The target was a Rieske domain-containing protein from Corynebacterium, possibly just one domain of it. Its site combined a strand near the N-terminus, a short helical stretch, and a second strand with the loop leading into it. The binder was a nanobody, numbered here sequentially along its chain. Every structure and every verdict on binding came from computation, with nothing measured.

Target sequence: MTHLVLIAAVDELSPGTIRVFPREDTGLGAPLALVRDLNGEFHAVEDSCPHVGASFGRGVVHPDAVIECPLHHGLWCLRSGDAVRYPARTPAKIRRVEVREGGVWVSAGG

Starting nanobody: EVQLVESGGGLVQAGGFLRLSCELRGSTFDLRNVAWFRQAPGKEREFVAGMSVIPSYNEFVKGRFTISRDNAKSTVYLQMSSLKPEDTAIYFCARGKYRGLSVSPDEFAYWGRGTQVTVSS

In silico complex, binder last:
């Protein structure tokens, strides 16, 4: 039941930026944070910080594909979802991302 | 209520050209996430081309078909060139449930009635 959905063009995000997509774009049960890391790679994470549910949308993108929640500054790995720094403890929910012909596709539906 | 009306189908010889049109009527919404599907007899509907933030194409039509839109006319077009007999099908336009483009027919909520394209050898 999982399938990919084209939600963005690659050139819509600069490295080091985050864009939040609402459920209406993807059909997921929660909003999605699409992150372009400092090396230009795309990552997707459910837009609810596992600590207390804050949006990652105003967070900070760190080197090595790490994202910081803006509320209490926990760090999570965007590749694995693993918590990196307190108060992060519970893994973040990572979604599959593929770049195809200038488009960014994320796992959706289901 | 959204209503989709296809036109432009017909009979054409192999190597020929057609332009299909899909007009969205009764809608105040933009043209995002409109796609063309086709269905040959005895087969399931298959994705042909779709338009969301950028166009996307099925591999079998890439380089031969071009999707475009005219927001002022609330219309999406499928320009078909180098047509082959295997392109023979009923072509449907559809509008998705979500703003992101899916290639699965199950993710489309509104469908036109279809227009027949027949390519003779």
């Amino acid at each position: 039941m999982t399938h990919l959905v084209l939600i963005a063009a690659v050139d819509e995000l600069s490295p080091g930026t985050i864009r939040v997509f609402p459920r209406e774009d993807t059909g997921l049960g929660a909003p999605l944070a699409l992150v372009r890391d400092l090396n230009g790679e795309f990552h997707a994470v459910e837009d609810s910080c596992p600590h207390v549910g804050a949006s990652f949308g105003r967070g900070v993108v760190h080197p090595d594909a790490v994202i910081e929640c803006p509320l209490h500054h926990g760090l999570w790995c965007l590749r694995s979802g693993d918590a990196v720094r307190y108060p992060a403890r519970t893994p973040a929910k990572i979604r599959r991302v593929e770049v195809r012909e200038g488009g960014v596709w994320v796992s959706a539906g289901g | 209520e959204v209503q989709l009306v296809e036109s432009g189908g017909g009979l054409v010889q192999a190597g020929g050209f057609l332009r299909l049109s899909c007009e969205l009527r009764g809608s105040t919404f933009d043209l995002r996430n409109v796609a063309w599907f086709r269905q040959a007899p005895g087969k399931e509907r298959e994705f042909v081309a779709g338009m969301s933030v950028i166009p996307s194409y099925n591999e079998f039509v890439k380089g031969r078909f071009t999707i475009s839109r005219d927001n002022a006319k609330s219309t999406v077009y499928l320009q078909m060139s180098s047509l082959k007999p295997e392109d023979t099908a009923i072509y449907f336009c559809a509008r998705g449930k979500y703003r992101g483009l899916s290639v699965s027919p199950d993710e489309f909520a509104y469908w036109g009635r279809g227009t027949q394209v027949t390519v003779s050898s």

At the outset, the nanobody's CDR2 lay against target Ala8 and Trp105, and its framework Lys62 formed a salt bridge with target Glu101. CDR3 made backbone hydrogen bonds to target Leu6, Glu24 and Asp25. Each variant carried swaps in the nanobody and was compared with the parent, the best design up to that point.

## Variant 1: position 98

The first swap was tyrosine 98 to leucine, in CDR3, where the ring had rested on target Glu24, Thr26 and Gly27. The variant was a far poorer predicted binder, and it could not be placed reliably. A branched leucine probably could not cover that stretch as a flat ring did.

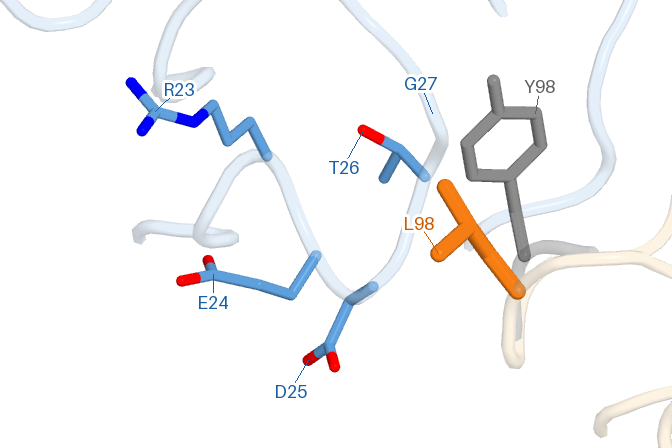
Tyrosine 98 to leucine beside target Arg23 to Gly27, with the old side chain in gray, the new one in orange and target residues in blue. Only one of the repeated predictions is pictured each time, with dashes for its possible hydrogen bonds; the description keeps to bonds found in a majority of the models.

## Variant 2: positions 54 and 99

Next came isoleucine 54 to serine and arginine 99 to tyrosine. Ile54, in CDR2, had grazed target Leu6, Ala9 and Glu101 to Gly103. Arg99 had lain against target Asp25, its backbone bonded to target Glu24. The pair was predicted to impair binding severely, and no dependable pose emerged. Losing a positive charge beside two acidic residues may have hurt, as may losing nonpolar bulk in CDR2.

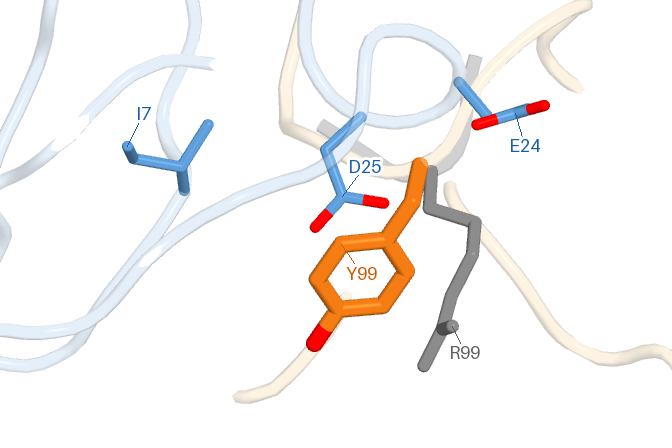
Arginine 99 to tyrosine near target Ile7, Glu24 and Asp25, with the variant laid onto the parent's pose.

## Variant 3: position 53

This variant changed valine 53 to glycine, at a CDR2 position that had packed against target Ala8. It was a much poorer predicted binder, with an uncertain placement. Glycine presumably gave up a small hydrophobic contact and may also have loosened the loop.

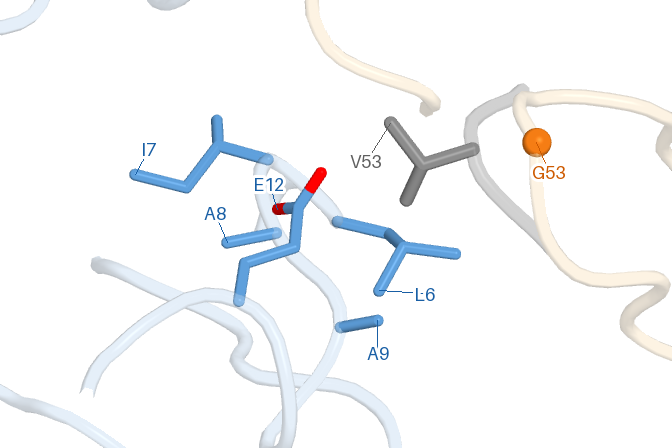
Valine 53 to glycine near target Leu6 to Ala9 and Glu12, with the variant laid onto the parent's pose.

## Variant 4: positions 52, 54, 100 and 107

Four swaps came together: serine 52 to proline, isoleucine 54 to threonine, glycine 100 to alanine and glutamate 107 to glutamine. Ser52 and Ile54 had both brushed target Leu6, Gly100 had bonded to the backbone of target Asp25, and Glu107 had leaned on target His3. The combination was predicted to impair binding greatly and gave no trustworthy complex. Proline might have distorted CDR2, but no single swap could be blamed.

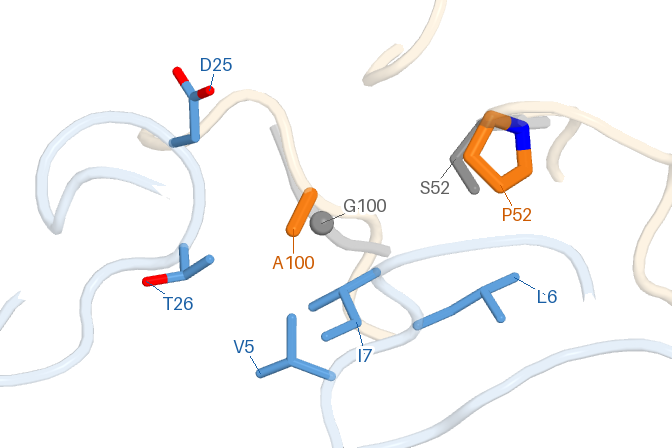
Glycine 100 to alanine and serine 52 to proline, with target Val5, Leu6, Ile7, Asp25 and Thr26.

## Variant 5: position 98

With tyrosine 98 to proline, the residue covering target Glu24, Thr26 and Gly27 changed again. The result was a far poorer predicted binder whose position remained unresolved. Proline removed the aromatic face and restricted the backbone, and either effect could have unsettled CDR3.

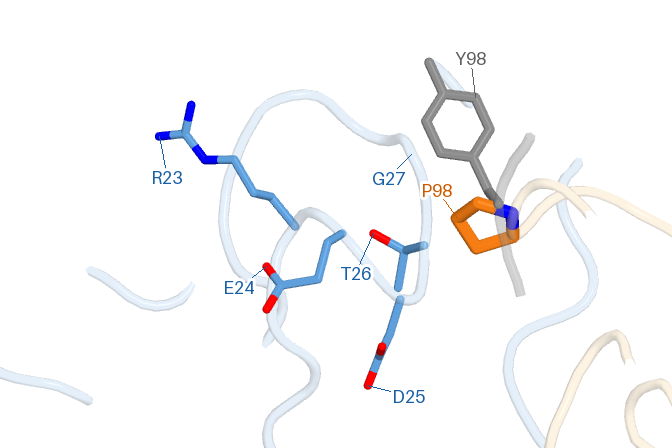
Tyrosine 98 to proline beside target Arg23 to Gly27.

## Variant 6: positions 54 and 104

Here isoleucine 54 to valine was paired with serine 104 to glutamate. Ile54 had only skimmed target Leu6 and its surroundings, while Ser104, in CDR3, had no lasting contact. This variant was a better predicted binder and became the parent.

Val54 now packed against target Leu6, and Glu104 reached target His3. The shorter hydrophobic side chain may have let CDR2 settle closer, while glutamate offered histidine a suitable polar partner. Their contributions could not be separated.

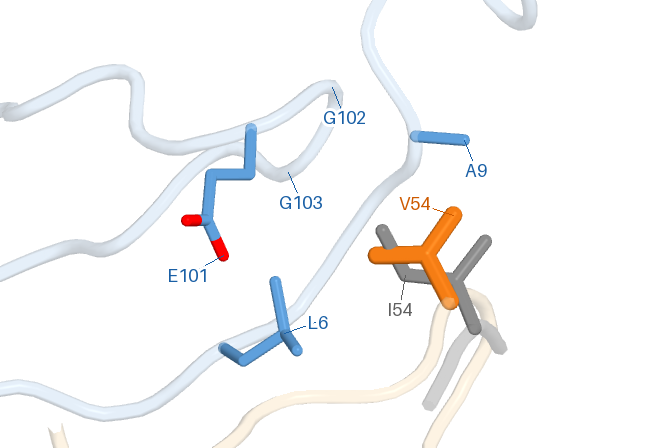
Isoleucine 54 to valine among target Leu6, Ala9 and Glu101 to Gly103.

## Variant 7: positions 98 and 99

On that parent, tyrosine 98 to leucine was joined by arginine 99 to histidine. Tyr98 had covered target Glu24, Thr26 and Gly27, and Arg99 had made a salt bridge to target Asp25. Together they were predicted to impair binding heavily, and no credible pose was found. The leucine had already been costly alone, so the effect of a shorter, mostly uncharged histidine stayed unknown.

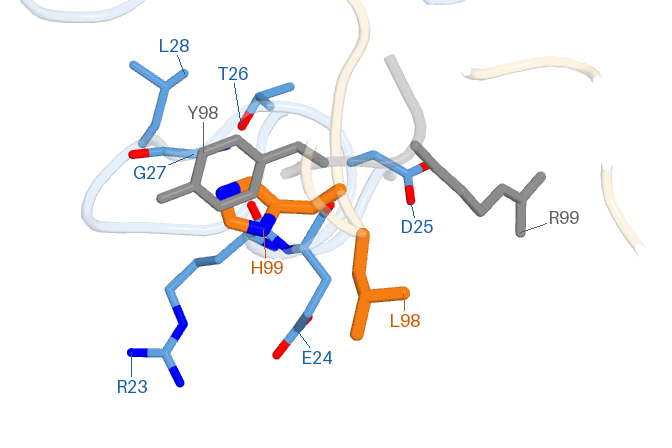
Arginine 99 to histidine and tyrosine 98 to leucine near target Arg23 to Leu28, with the variant laid onto the parent's pose.

## Variant 8: position 52

The lone swap was serine 52 to isoleucine, at a residue that by now sat against target Leu6. It made a much poorer predicted binder, lacking a reliable placement. Although the neighbor was hydrophobic, there was probably too little room for a branched side chain.

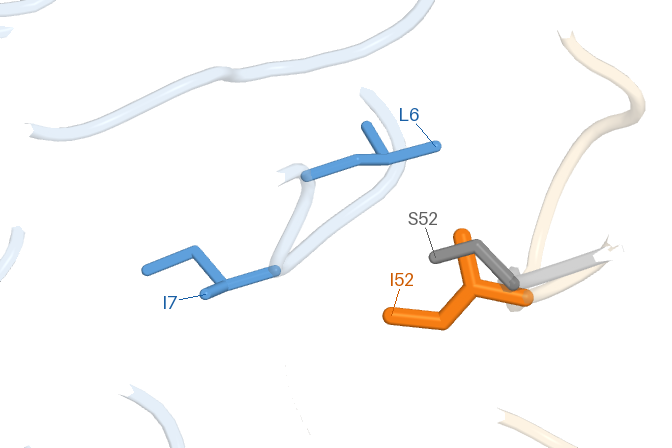
Serine 52 to isoleucine beside target Leu6 and Ile7.

## Variant 9: positions 52, 56, 100 and 109

This variant combined serine 52 to alanine, serine 56 to alanine, glycine 100 to alanine and alanine 109 to aspartate. The serines had touched target Leu6 and Trp105, respectively. Gly100 had bonded to the backbone of target Asp25, and Ala109 had no steady contact. The set was predicted to improve binding, and all four were carried forward.

Ala100 kept the backbone bond and added packing against target Val5, Ile7 and Thr26, suggesting that its methyl group filled a small hollow. Ala52 and Ala56 kept their nonpolar partners, and Asp109 made no lasting contact. The backbone bond of Arg99 moved from target Glu24 to Asp25, while Tyr98 lost touch with target Glu24 and Glu107 drew back from target His3. The new packing was a plausible explanation, though unproven. Ala100 had also been in variant 4, so its companions evidently mattered.

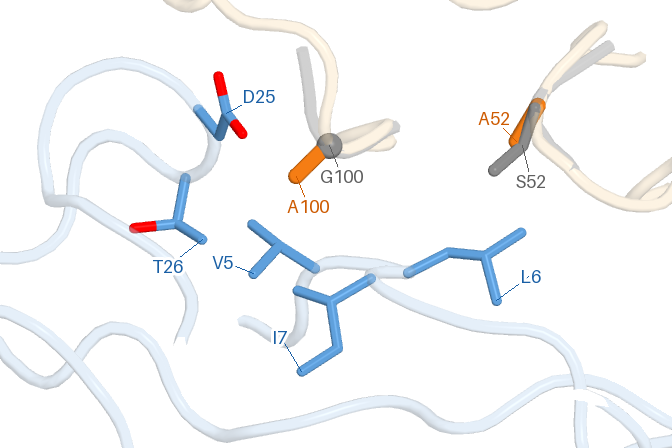
Glycine 100 to alanine and serine 52 to alanine, with target Val5, Leu6, Ile7, Asp25 and Thr26.

## Variant 10: positions 98 and 100

The next swaps were tyrosine 98 to lysine and alanine 100 to glutamine. Tyr98 had lain on target Thr26 and Gly27, and Ala100 had nestled among target Val5, Ile7 and Thr26. The variant was a far poorer predicted binder, with no convincing complex. Lysine lacked the ring, and glutamine was probably too long and polar for the hollow.

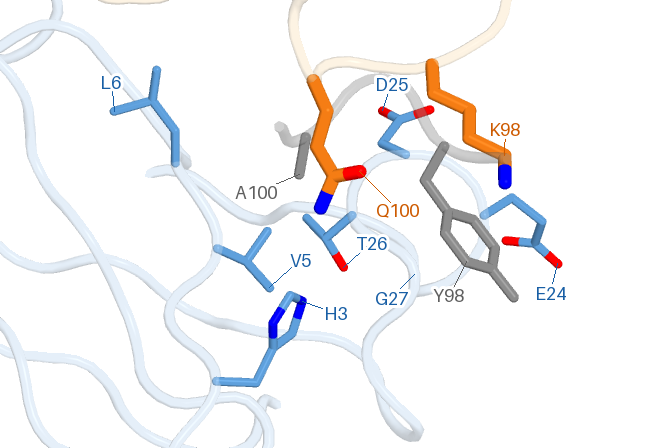
Alanine 100 to glutamine and tyrosine 98 to lysine, near target His3, Val5, Leu6 and Glu24 to Gly27.

## Variant 11: positions 54 and 101

Here valine 54 to isoleucine restored a starting residue, alongside leucine 101 to valine. Val54 had contacted target Leu6 and Ala9, while Leu101 had held target Leu6 through both packing and a backbone hydrogen bond. These modest swaps were predicted to impair binding sharply, leaving the pose in doubt. Since earlier parents had accommodated Ile54, suspicion fell more on Val101, which may have been too short.

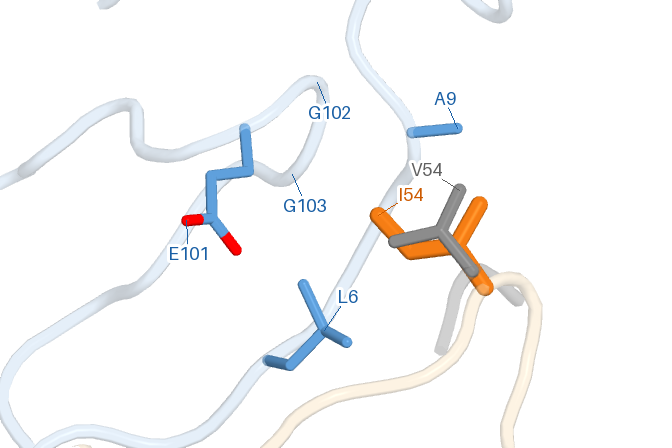
Valine 54 to isoleucine among target Leu6, Ala9 and Glu101 to Gly103.

## Variant 12: position 98

The swap of tyrosine 98 to glycine removed the side chain that had lain across target Thr26 and Gly27. A much poorer predicted binder resulted, with no settled position. Leucine, proline and glycine had now each been costly alone, pointing to the loss of tyrosine as the common cause.

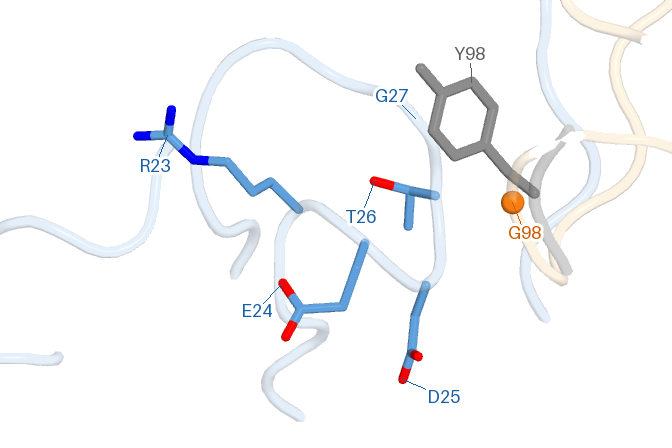
Tyrosine 98 to glycine beside target Arg23 to Gly27.

## Variant 13: positions 98 to 101

A run of CDR3 was rewritten with tyrosine 98 to glycine, arginine 99 to leucine, alanine 100 to isoleucine and leucine 101 to tyrosine. The old residues had engaged target Val5 to Ile7 and Asp25 to Gly27, with a salt bridge from Arg99 to target Asp25. This was predicted to impair binding drastically and yielded no reliable pose. Gly98 alone could have accounted for that, so little was learned about the others.

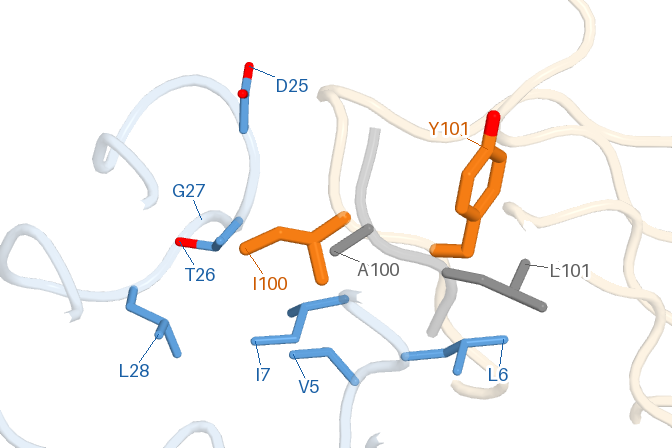
Alanine 100 to isoleucine and leucine 101 to tyrosine near target Val5 to Ile7 and Asp25 to Leu28, with the variant laid onto the parent's pose.

## Variant 14: positions 53, 56, 98 and 101

Both loops changed, through valine 53 to tyrosine, alanine 56 to serine, tyrosine 98 to aspartate and leucine 101 to valine. In order, the old residues had touched target Ala8 and Ala9, Trp105, Thr26 and Gly27, and Leu6. The variant was a far poorer predicted binder and could not be positioned with confidence. Tyr53 may have crowded the target's strand, and Asp98 may have been repelled by the acidic residues nearby.

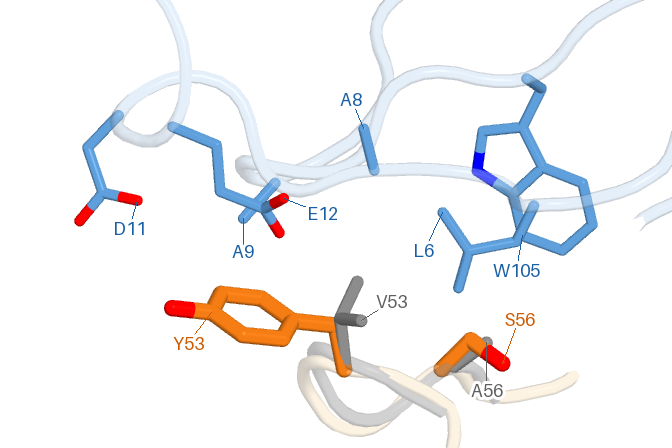
Valine 53 to tyrosine and alanine 56 to serine near target Leu6, Ala8, Ala9 and Trp105, with the variant laid onto the parent's pose.

## Variant 15: positions 54, 98, 101 and 107

The swaps were valine 54 to leucine, tyrosine 98 to tryptophan, leucine 101 to tyrosine and glutamate 107 to threonine. Val54 and Leu101 had shared target Leu6, Tyr98 had covered target Thr26 and Gly27, and Glu107 had just brushed target His3. Together they were predicted to impair binding greatly, and the placement was uncertain. Three side chains grew at once, so crowding seemed likely, even with an aromatic ring kept at 98.

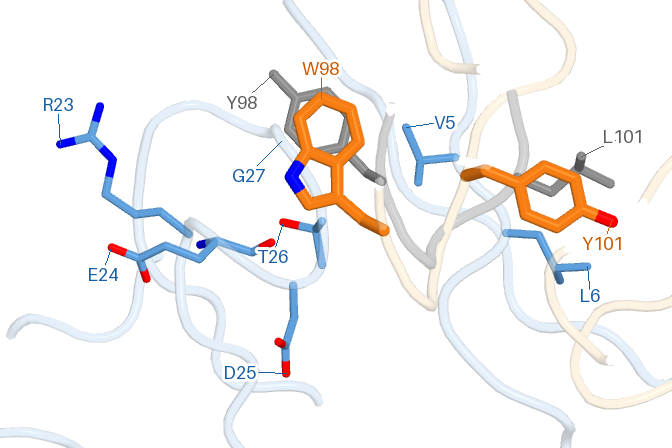
Tyrosine 98 to tryptophan and leucine 101 to tyrosine, near target Val5, Leu6 and Arg23 to Gly27.

## Variant 16: positions 56 and 98

This pair was alanine 56 to threonine and tyrosine 98 to threonine. Ala56 had rested on target Trp105, and Tyr98 on target Thr26 and Gly27. It produced a much poorer predicted binder without a dependable pose. Losing the ring was probably enough, which left the effect of Thr56 unclear.

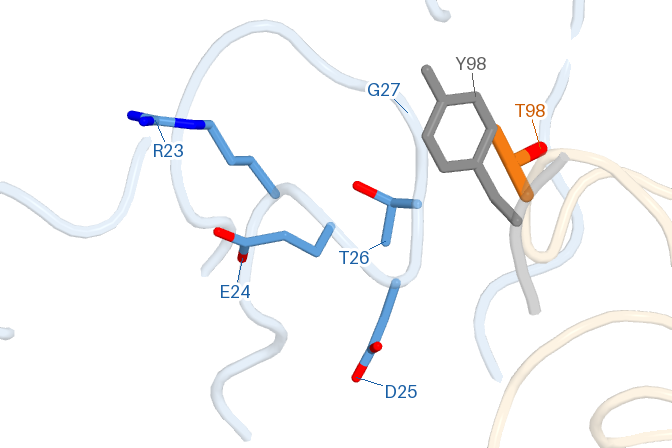
Tyrosine 98 to threonine beside target Arg23 to Gly27.

## Variant 17: position 31

In CDR1, the swap was leucine 31 to lysine, at a residue with no steady hold on the target. It was predicted to improve binding, and the variant became the parent. Lys31 made no lasting contact either, so the contacts did not explain the gain. Long-range attraction to the acidic site was one possibility.

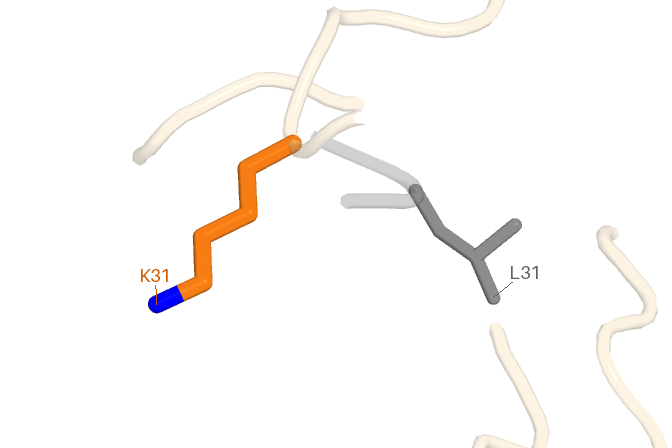
Leucine 31 to lysine, with the old binder laid onto the new pose and no target residue close enough to be drawn.

## Variant 18: positions 53, 98, 102 and 104

This variant carried valine 53 to histidine, tyrosine 98 to phenylalanine, serine 102 to threonine and glutamate 104 to aspartate. Val53 had packed against target Ala8, and Tyr98 against target Asp25 to Gly27. Ser102 had skimmed target His3 to Val5, and Glu104 had rested on target His3. It was a far poorer predicted binder.

Even so, new hydrogen bonds appeared, from His53 to target Glu12 and the backbone of target Ile7, and from Thr102 to the backbone of target Leu4. However, Phe98 no longer reached target Asp25, Asp104 only grazed target His3, and Ala100 lost target Ile7. The nanobody's Glu59 also came close to the like-charged target Glu101. The lost packing and that repulsion may have outweighed the added bonds.

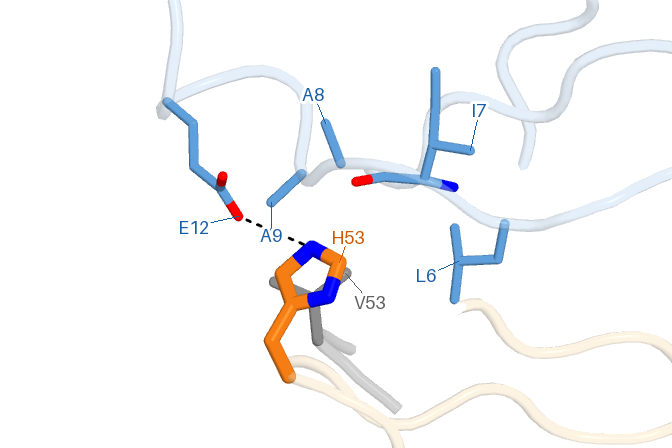
Valine 53 to histidine near target Leu6 to Ala9 and Glu12.

## What the predictions favored

The best design was variant 17, a far better predicted binder than the start, with a confidently modelled interface. It had acquired Lys31, Ala52, Val54, Ala56, Ala100, Glu104 and Asp109.

Final nanobody: EVQLVESGGGLVQAGGFLRLSCELRGSTFDKRNVAWFRQAPGKEREFVAGMAVVPAYNEFVKGRFTISRDNAKSTVYLQMSSLKPEDTAIYFCARGKYRALSVEPDEFDYWGRGTQVTVSS

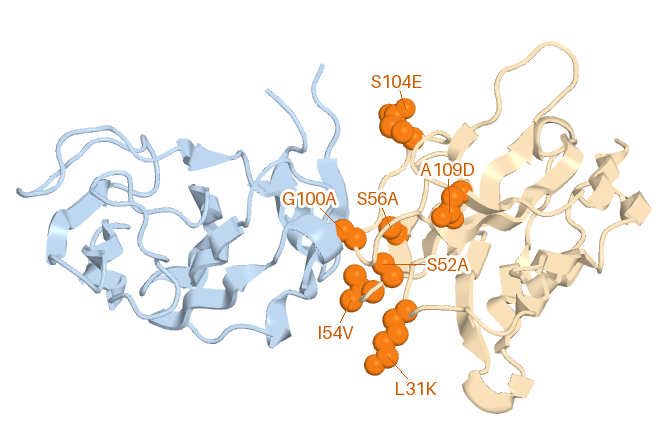
The whole final complex, with the target in pale blue, the binder in pale orange and the side chains that differ from the start as orange spheres.

The predictions favored a binder whose CDR3 bridged the target's first strand and helical stretch. That meant tyrosine at 98 over target Asp25 to Gly27, arginine at 99 beside target Asp25, alanine at 100 against target Val5, Ile7 and Thr26, and leucine at 101 on target Leu6. Backbone hydrogen bonds to target Asp25 and Leu6 secured this run.

In CDR2, they favored compact side chains: alanine at 52, valines at 53 and 54 against target Leu6, Ala8 and Ala9, and alanine at 56 on target Trp105. At the edges, the nanobody's Lys62 paired with target Glu101 and its Glu104 met target His3, while lysine was preferred at 31 for reasons unknown.

The clearest things to avoid were replacing Tyr98, stripping the side chain from 53 and adding bulk at 52. Larger residues at 53, 54, 100 and 101 also accompanied poorer predicted binding, though only in combination with other swaps. Overall, the predictions favored a close fit of small nonpolar side chains alongside one well-placed tyrosine.